# Substitutions in a nanobody against trafficking protein particle complex subunit 6B

Our target is trafficking protein particle complex subunit 6B, from Saccharomycetales.

Target sequence: MDQVTMMSGAEGGTYSPTHRLVSSSAVDLLLIETVPLAQSVVEELYAEAKEKGEVDEKILLDDLYYRIEGYGYRVGKGLSVIFTRERARFADQLDIMKFVCKELWMILYKKQIDNLKTNHRGTYVLIDNGFKYCQRMSTSSSQNSVKQATPFLYFPSGIIRGVLAGLGVHATVTFDTVQLPAVSFSIHTR

Starting nanobody, numbered sequentially rather than by an antibody scheme: EVQLLESGGGEVQPGGSLRLSCAASGFTFSNYLMSWYRQAPGKQREWVSTILSSGDTLYAESVKGRFTISRDNAKNTLYLQMSSLRAEDTAVYYCATLQVELVAFGFFPLYYWGQGTLVTVKP

Computed backbone of the complex, before any changes:
């Protein structure tokens, strides 16, 4: 995996500066409207478990995490519509990934991705060395910190996948939290 | 702030009965499912029973027919009526709810737990 140099300032050829992007309040309003739907999923999952006569907490939480990733996907697709309205076309897939690392991450987390790596064949790794919601978790044992951090990563993974899909990039997104507060998102396109 | 407080635990003979209560505050009780879990010494916490906001109930196979979960939405109180108690039911019983919350750009499943109430069934 080759490291991509991410320059300060506006780079990547075909996109505009970020000062015209969606405000954080528009993102907040989108999230607030989906809160009741997210809670109803919990009750649906318990009702489905009733037919088994057993609640397996790991299976239930895995299903819930999958659906939370799906909400992130829907948010990401919505954001991509806004991103494309007043912007120049992206030059290529790497240009899109640089936008995710710089502008999307700044909107969501008020920082940029620290490292972008690629095999130049459709695989990208985004590394955030101090992920905002995991920073206070790095002082506990690494096993407990990883378990506590996992729920915070499904939603951003979904947002990345949704933004990419809305920009015409079909990908799978996974994450790794072995060394908190550092997190990585692995993007496999096609 | 979600707060859950269990009560009603104690010591009982095999075949006896106990009623556990859980006082809830800090959220709209009637809109959320409520659960009982238990943890025996040295063992992992296990699910016992759940009552949905609809009133629909679910039970672990090990307690089905012996335990009855119920709720009183007017009093914000969850109950577990335990009967035909066995030594294997000895545990700390926890009131719990699993909620999906919006926390800064994310939906997170969060468990809220009470401090627990001890149930001891004498051998």
């Amino acid at each position: 995996m080759d490291q991509v140099t991410m320059m300060s300032g506006a780079e990547g050829g075909t996109y505009s500066p970020t000062h015209r992007l969606v405000s954080s309040s528009a993102v907040d309003l989108l999230l607030i409207e989906t809160v009741p739907l997210a809670q109803s999923v919990v009750e649906e999952l318990y009702a489905e478990a009733k037919e088994k006569g057993e609640v397996d907490e790991k299976i239930l939480l895995d299903d819930l995490y999958y659906r939370i990733e799906g909400y992130g996907y829907r948010v990401g697709k919505g954001l991509s519509v806004i991103f494309t309205r007043e912007r120049a076309r992206f030059a290529d897939q790497l240009d899109i990934m640089k936008f995710v690392c710089k502008e999307l991450w700044m909107i969501l987390y008020k920082k940029q991705i620290d490292n972008l790596k690629t095999n130049h064949r459709g695989t990208y790794v985004l590394i955030d060395n101090g992920f905002k919601y995991c920073q206070r978790m790095s002082t506990s044992s690494s096993q407990n910190s990883v378990k506590q951090a996992t729920p915070f990563l499904y939603f951003p993974s979904g947002i990345i996948r949704g933004v990419l899909a809305g920009l015409g990039v079909h990908a799978t997104v996974t994450f790794d939290t072995v060394q908190l507060p550092a997190v990585s998102f692995s993007i496999h396109t096609r | 702030e979600v707060q859950l407080l269990e009560s009603g635990g104690g010591e009982v003979q095999p075949g006896g009965s106990l009623r556990l209560s859980c006082a809830a505050s800090g959220f709209t009780f009637s809109n959320y499912l409520m659960s009982w879990y238990r943890q025996a010494p040295g063992k992992q916490r296990e699910w016992v029973s759940t009552i949905l906001s609809s009133g629909d109930t679910l039970y672990a196979e090990s307690v089905k027919g012996r335990f009855t979960i119920s709720r009183d939405n007017a009093k914000n109180t969850l109950y577990l009526q335990m009967s035909s108690l066995r030594a294997e039911d000895t545990a700390v019983y926890y009131c719990a709810t699993l909620q999906v919350e919006l926390v800064a750009f994310g939906f997170f499943p969060l468990y809220y737990w009470g401090q627990g109430t001890l149930v001891t069934v004498k051998p």

Nothing here has been measured: every structure and every effect on binding is a model's prediction.

## Step 1: A104S and F105I

We begin in the binder's CDR3 with A104S and F105I, which together rank far lower. In the parent, A104 touches target Y133 and forms a backbone hydrogen bond with it, while F105 lies against target V27, L31 and L108. The variant cannot be placed reliably. Poorer hydrophobic packing is plausible, but we cannot blame either substitution alone. We keep the parent.

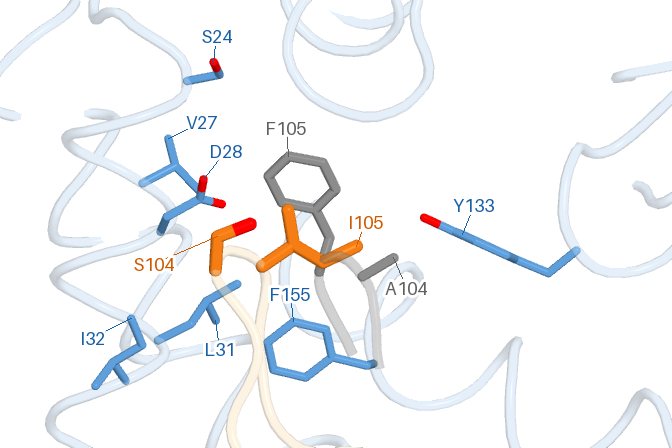
A104S and F105I overlaid on the parent's pose near target V27, L31 and Y133, with old side chains gray, new ones orange and target residues blue. These views use one predicted model apiece and draw its polar contacts as dashes; some don't hold up in repeat predictions, and the text doesn't count them.

## Step 2: P109A

P109A, also in CDR3, leaves the ranking about unchanged. Proline nestles against target L64, Y65, I68 and P151, whereas alanine only grazes that region. The pose shifts, and binder L110 reaches target A149 while other CDR3 contacts drop away. The loop seems able to adjust, but proline stays.

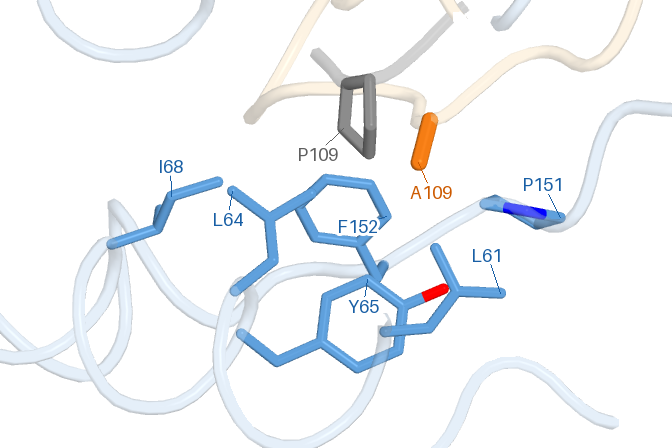
P109A beside target L64, Y65, I68 and P151.

## Step 3: F107Y

F107Y in CDR3 brings a large predicted loss. The phenylalanine sits among target T34, V35, A38, I68 and F155; with tyrosine, no dependable binding mode emerges. This largely nonpolar pocket probably offers the added hydroxyl no partner, and we discard the substitution.

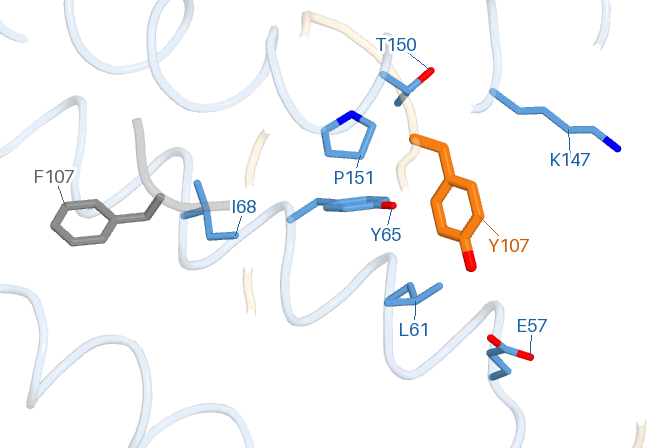
F107Y overlaid on the parent's pose, with target L61, Y65, I68 and P151.

## Step 4: L52F

Moving to CDR2, L52F ranks far lower. Leucine rests on Y46 and A47 of a target helix, and the variant's placement is uncertain. A rigid ring may be too bulky here. The parent stands.

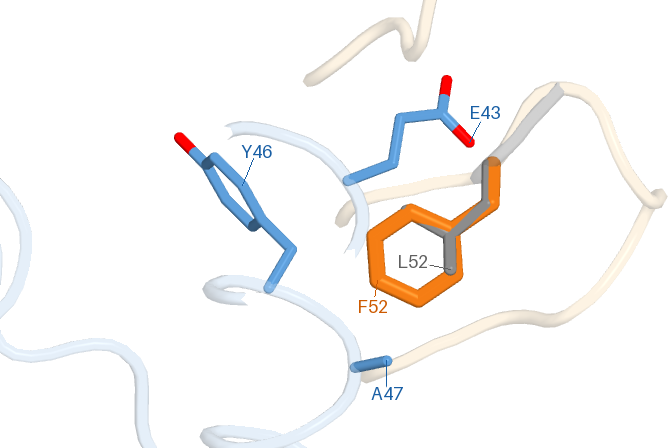
L52F overlaid on the parent's pose near target E43, Y46 and A47.

## Step 5: L52D

At the same position, L52D gives a large predicted loss and is dropped. Again we have no trustworthy complex. Aspartate would replace the greasy contact with target Y46 and A47 by a negative charge, which nearby target E43 may repel.

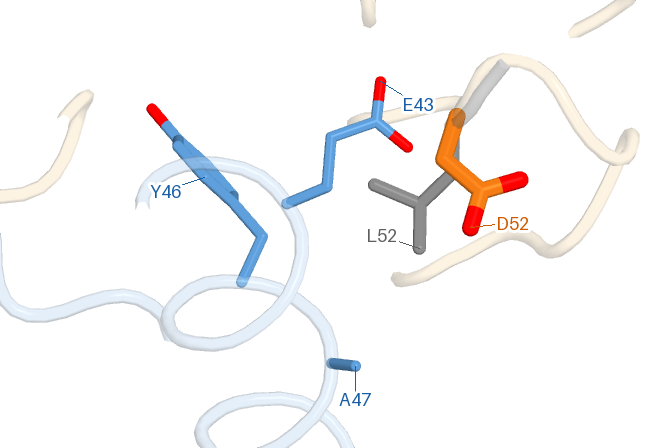
L52D overlaid on the parent's pose near target E43, Y46 and A47.

## Step 6: L110I

Back in CDR3, L110I ranks higher and becomes the parent. Neither side chain holds a steady contact with the target, although binder V103 now meets target F152. Branching closer to the backbone might shape the loop, but the contacts do not really explain this gain.

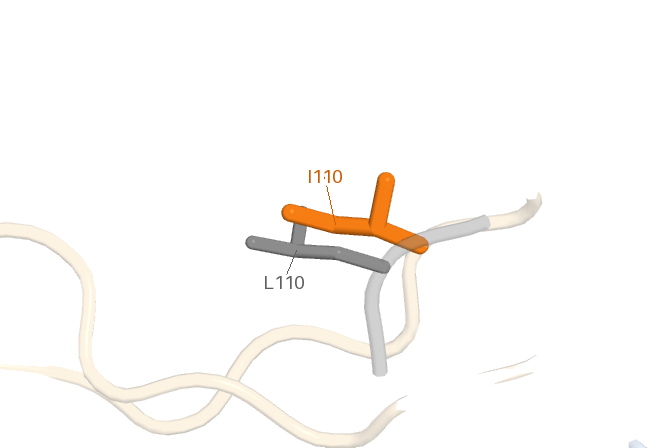
L110I, with no target residue close enough to draw.

## Step 7: T50L

With T50L in CDR2, the design ranks far lower. Threonine touches target Y46, and the leucine variant finds no convincing fit. Perhaps the space beside that ring takes only a small residue. We retain threonine.

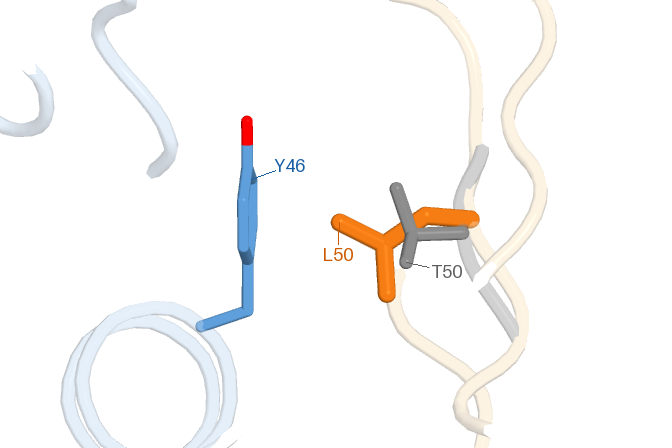
T50L beside target Y46.

## Step 8: F105E

The CDR3 substitution F105E produces a large predicted loss. In the current parent, F105 contacts target L31 and makes a backbone hydrogen bond with target Y133. The variant has no reliable pose, plausibly because burying a carboxylate against a hydrophobic surface is costly. Phenylalanine stays.

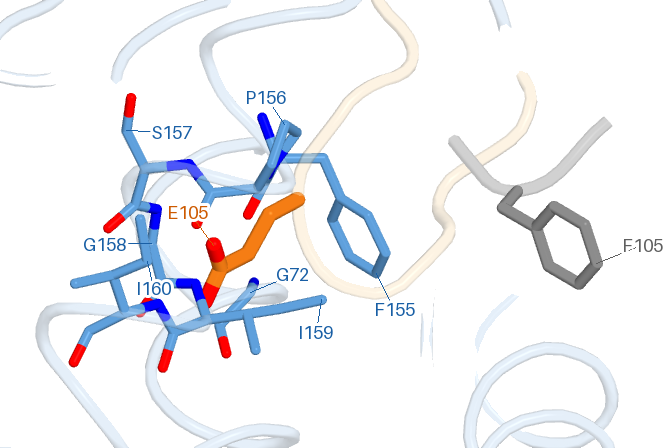
F105E overlaid on the parent's pose, with target F155, P156 and I159.

## Step 9: G106L

One residue along, G106L ranks far higher. Glycine offers just a backbone hydrogen bond with target Y133, whereas leucine reaches target Y109, F131, Y133 and P156. The pose shifts, and binder F105 gains target F155 and I159, plus a backbone hydrogen bond with target Y109. Binder V103 and F108 let go of target F152 and P151, respectively.

The likely lesson is that glycine leaves an aromatic hollow empty, and filling it outweighs those losses. We carry G106L forward.

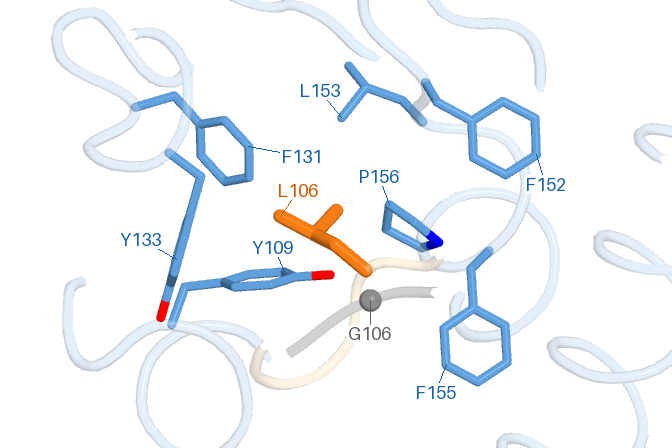
G106L among target Y109, F131, Y133 and P156.

## Step 10: F107L

Next door, F107L yields a predicted gain and joins the parent. The ring touches target A38, I68 and F155; leucine keeps the latter two and trades A38 for V35 and Y71. Binder P109 and W113 pick up target I68 and Q148, respectively, while binder F105 loses target F155. Recalling tyrosine, we can infer that this pocket prefers a nonpolar side chain, and that a smaller, flexible one suits the present pose.

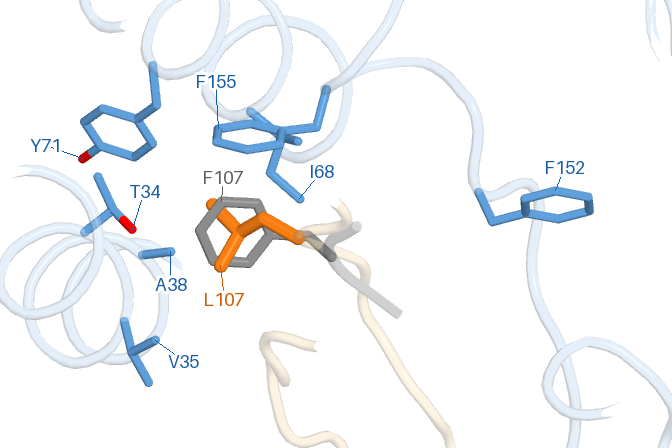
F107L among target V35, A38, I68, Y71 and F155.

## Step 11: V100A and Y112K

Together, V100A and Y112K in CDR3 rank far lower, so neither is kept. Valine contacts target A38 and forms a backbone hydrogen bond with Q39, while alanine merely brushes that helix. Lysine gives up tyrosine's contact with target K147, possibly through charge repulsion. Backbone hydrogen bonds with target S145 and T150 also disappear. Either substitution could be responsible.

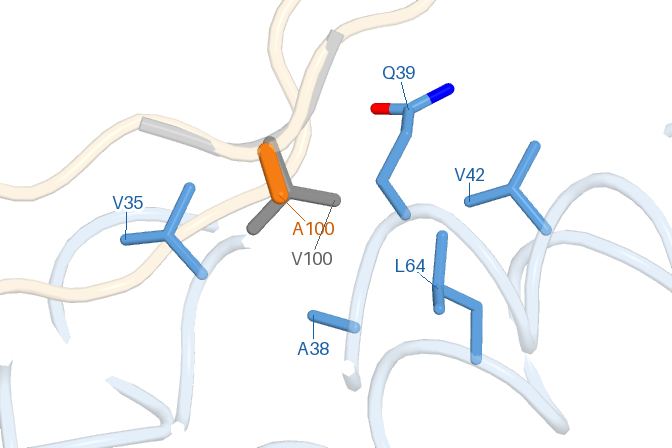
V100A near target V35, A38 and Q39.

## Step 12: Y32H and L98Y

Pairing Y32H in CDR1 with L98Y in CDR3 causes a large predicted loss. Both original residues engage target Q39, Y32 through packing and L98 through a backbone hydrogen bond. In the shifted pose, histidine has no lasting partner and the new tyrosine meets target L64. Losing these holds on Q39 may matter, though we cannot separate the substitutions. Both are dropped.

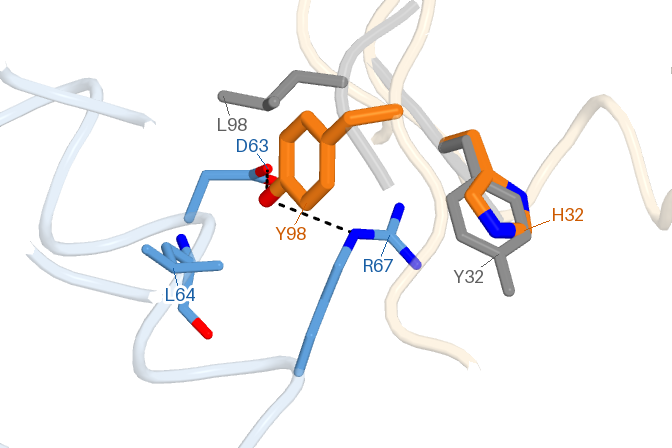
Y32H and L98Y, with the parent overlaid on the new pose, near target D63, L64 and R67.

## Step 13: Y111I

Y111I in CDR3 ranks level with the parent, which we keep. Isoleucine loses tyrosine's hydrogen bond to target E57 and its contact with L61, but leans on target Q148 and preserves the backbone-to-backbone bond there. That suggests the hydroxyl is dispensable.

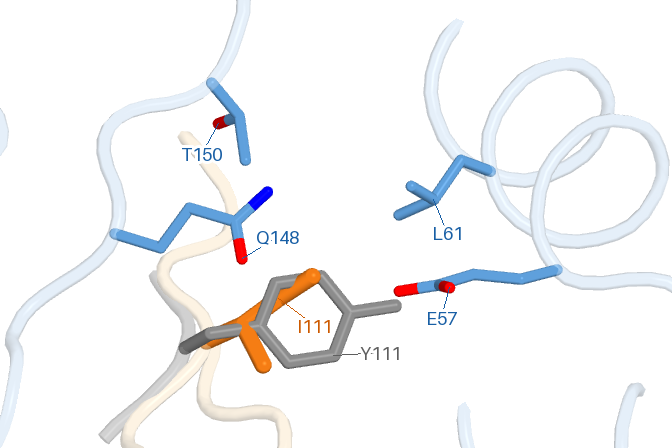
Y111I near target E57, L61 and Q148.

## Step 14: V103W

V103W in CDR3 makes no appreciable difference to the ranking. Valine and tryptophan both lie against target Y133 and R136, so the extra bulk apparently finds nothing more to hold. Valine remains.

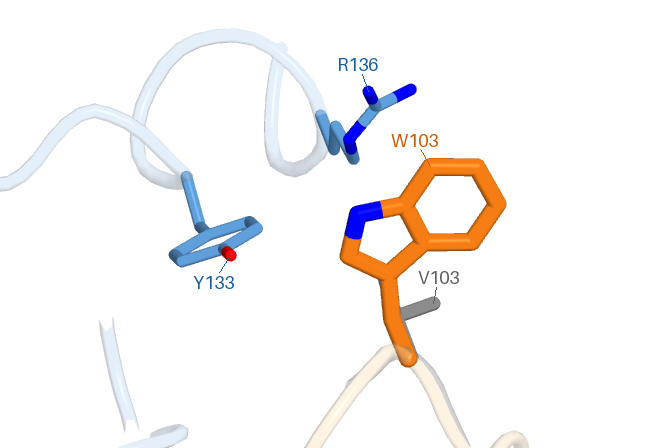
V103W beside target Y133 and R136.

## Step 15: Y112R

The ranking also holds steady with Y112R in CDR3, and we keep tyrosine. Arginine loses the contact with target K147, and backbone hydrogen bonds with target S145 and T150 vanish, while binder L106 gains target F152. Tolerating these losses casts suspicion on V100A in step 11, although arginine is not lysine and V100A is untested alone.

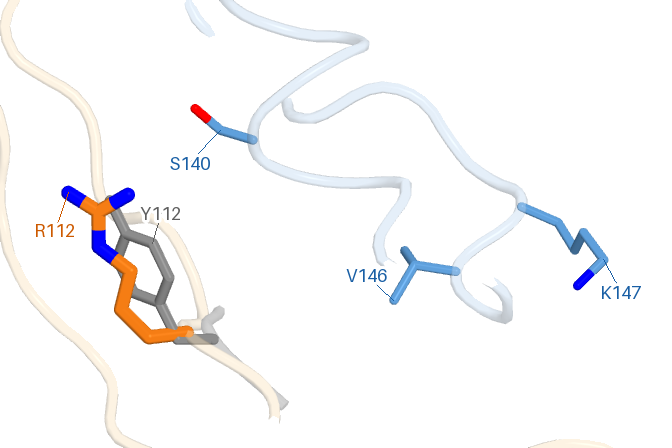
Y112R near target S140, V146 and K147.

## Step 16: L98Y and Y112W

Combining L98Y and Y112W in CDR3 ranks far lower, and the parent stays. Tyrosine keeps the backbone hydrogen bond with target Q39 and adds V42, L61 and L64, while tryptophan maintains the contact with target K147. These contacts do not explain the loss. L98Y is shared with step 12, which makes it a suspect without isolating it.

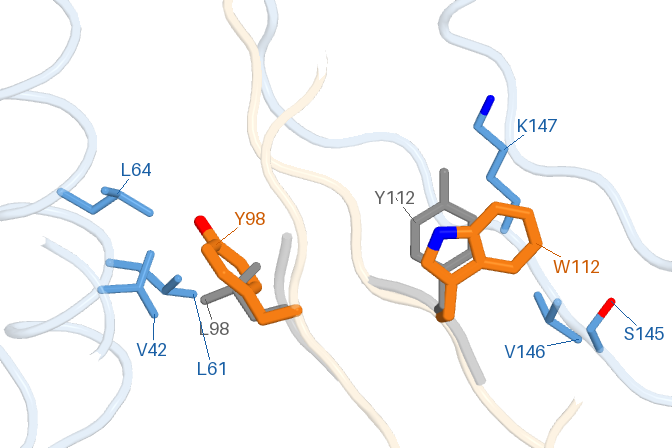
L98Y and Y112W with target V42, L61, L64 and K147.

## Step 17: L107P

L107P in CDR3 is a large predicted loss. Leucine fills the space among target V35, I68, Y71 and F155, and the proline variant cannot be positioned with confidence. Proline probably both underfills the pocket and constrains the loop. We keep leucine.

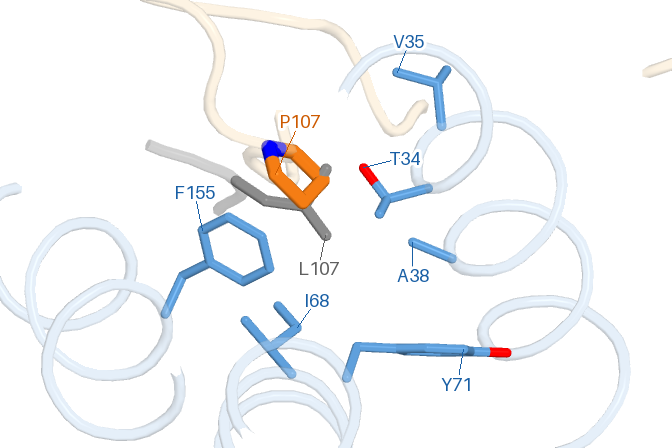
L107P among target V35, I68, Y71 and F155.

## Step 18: L52M and Y111F

L52M in CDR2 and Y111F in CDR3 together rank higher, and both are kept. Methionine retains target Y46 and A47 and extends to E43; its flexible, uncharged chain may fit where phenylalanine and aspartate do not. F111 gives up the hydrogen bond to target E57 but rests against E57, L61 and Q148, keeping the backbone bond with Q148.

The framework adjusts too. Binder Y37 moves its hydrogen bond from target E57 to Y46, binder R45 forms a salt bridge with E57, and binder W47 reaches target E54. In CDR2, T57 loses its bond with target K50. The predicted gain belongs to the pair.

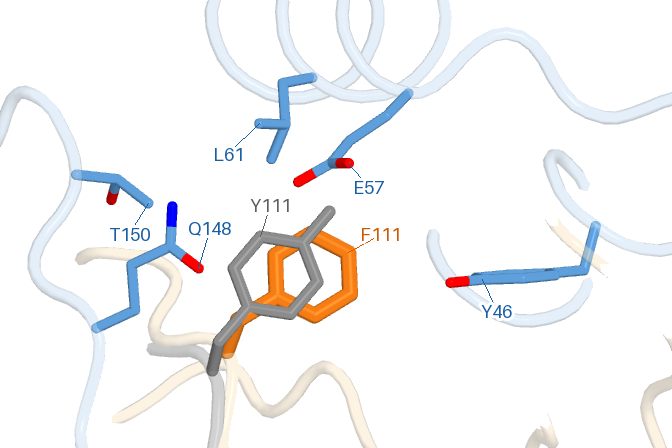
Y111F near target E57, L61 and Q148.

## What this target wants

The best design carries L52M, G106L, F107L, L110I and Y111F. It ranks far higher than the start, with a confidently predicted interface.

Final sequence: EVQLLESGGGEVQPGGSLRLSCAASGFTFSNYLMSWYRQAPGKQREWVSTIMSSGDTLYAESVKGRFTISRDNAKNTLYLQMSSLRAEDTAVYYCATLQVELVAFLLFPIFYWGQGTLVTVKP

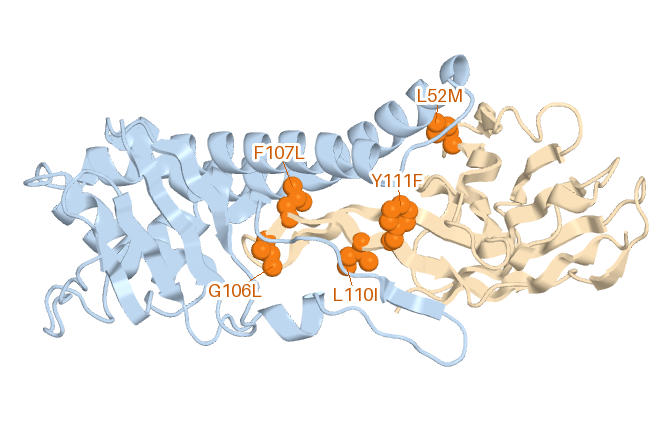
The final complex, with the target pale blue, the binder pale orange and side chains that differ from the start as orange spheres.

The predictions favor a hydrophobic CDR3 fitted closely to the target's helices. Binder F105 covers target L31, L108, Y109 and I159; binder L106 fills the hollow by target F131, Y133 and P156; and binder L107 sits among target V35, I68, Y71 and F155. Isoleucine is preferred at binder position 110, for unclear reasons.

Along the target helix from A38 to A47, the favored binder keeps Y32, aliphatic L98 and V100, a small T50, and leucine or methionine at 52, with L33 and S53 holding target E43. Binder position 111 pairs its backbone with target Q148 and needs no hydroxyl. Binder positions 103, 109 and 112 each tolerate a quite different residue, without benefit.

The predictions argue against negative charge at binder positions 52 and 105, a ring at 52, leucine at 50, and tyrosine or proline at 107. Less certainly, they disfavor tyrosine at 98 and alanine at 100. Added bulk appears to pay best where a nonpolar pocket stands empty.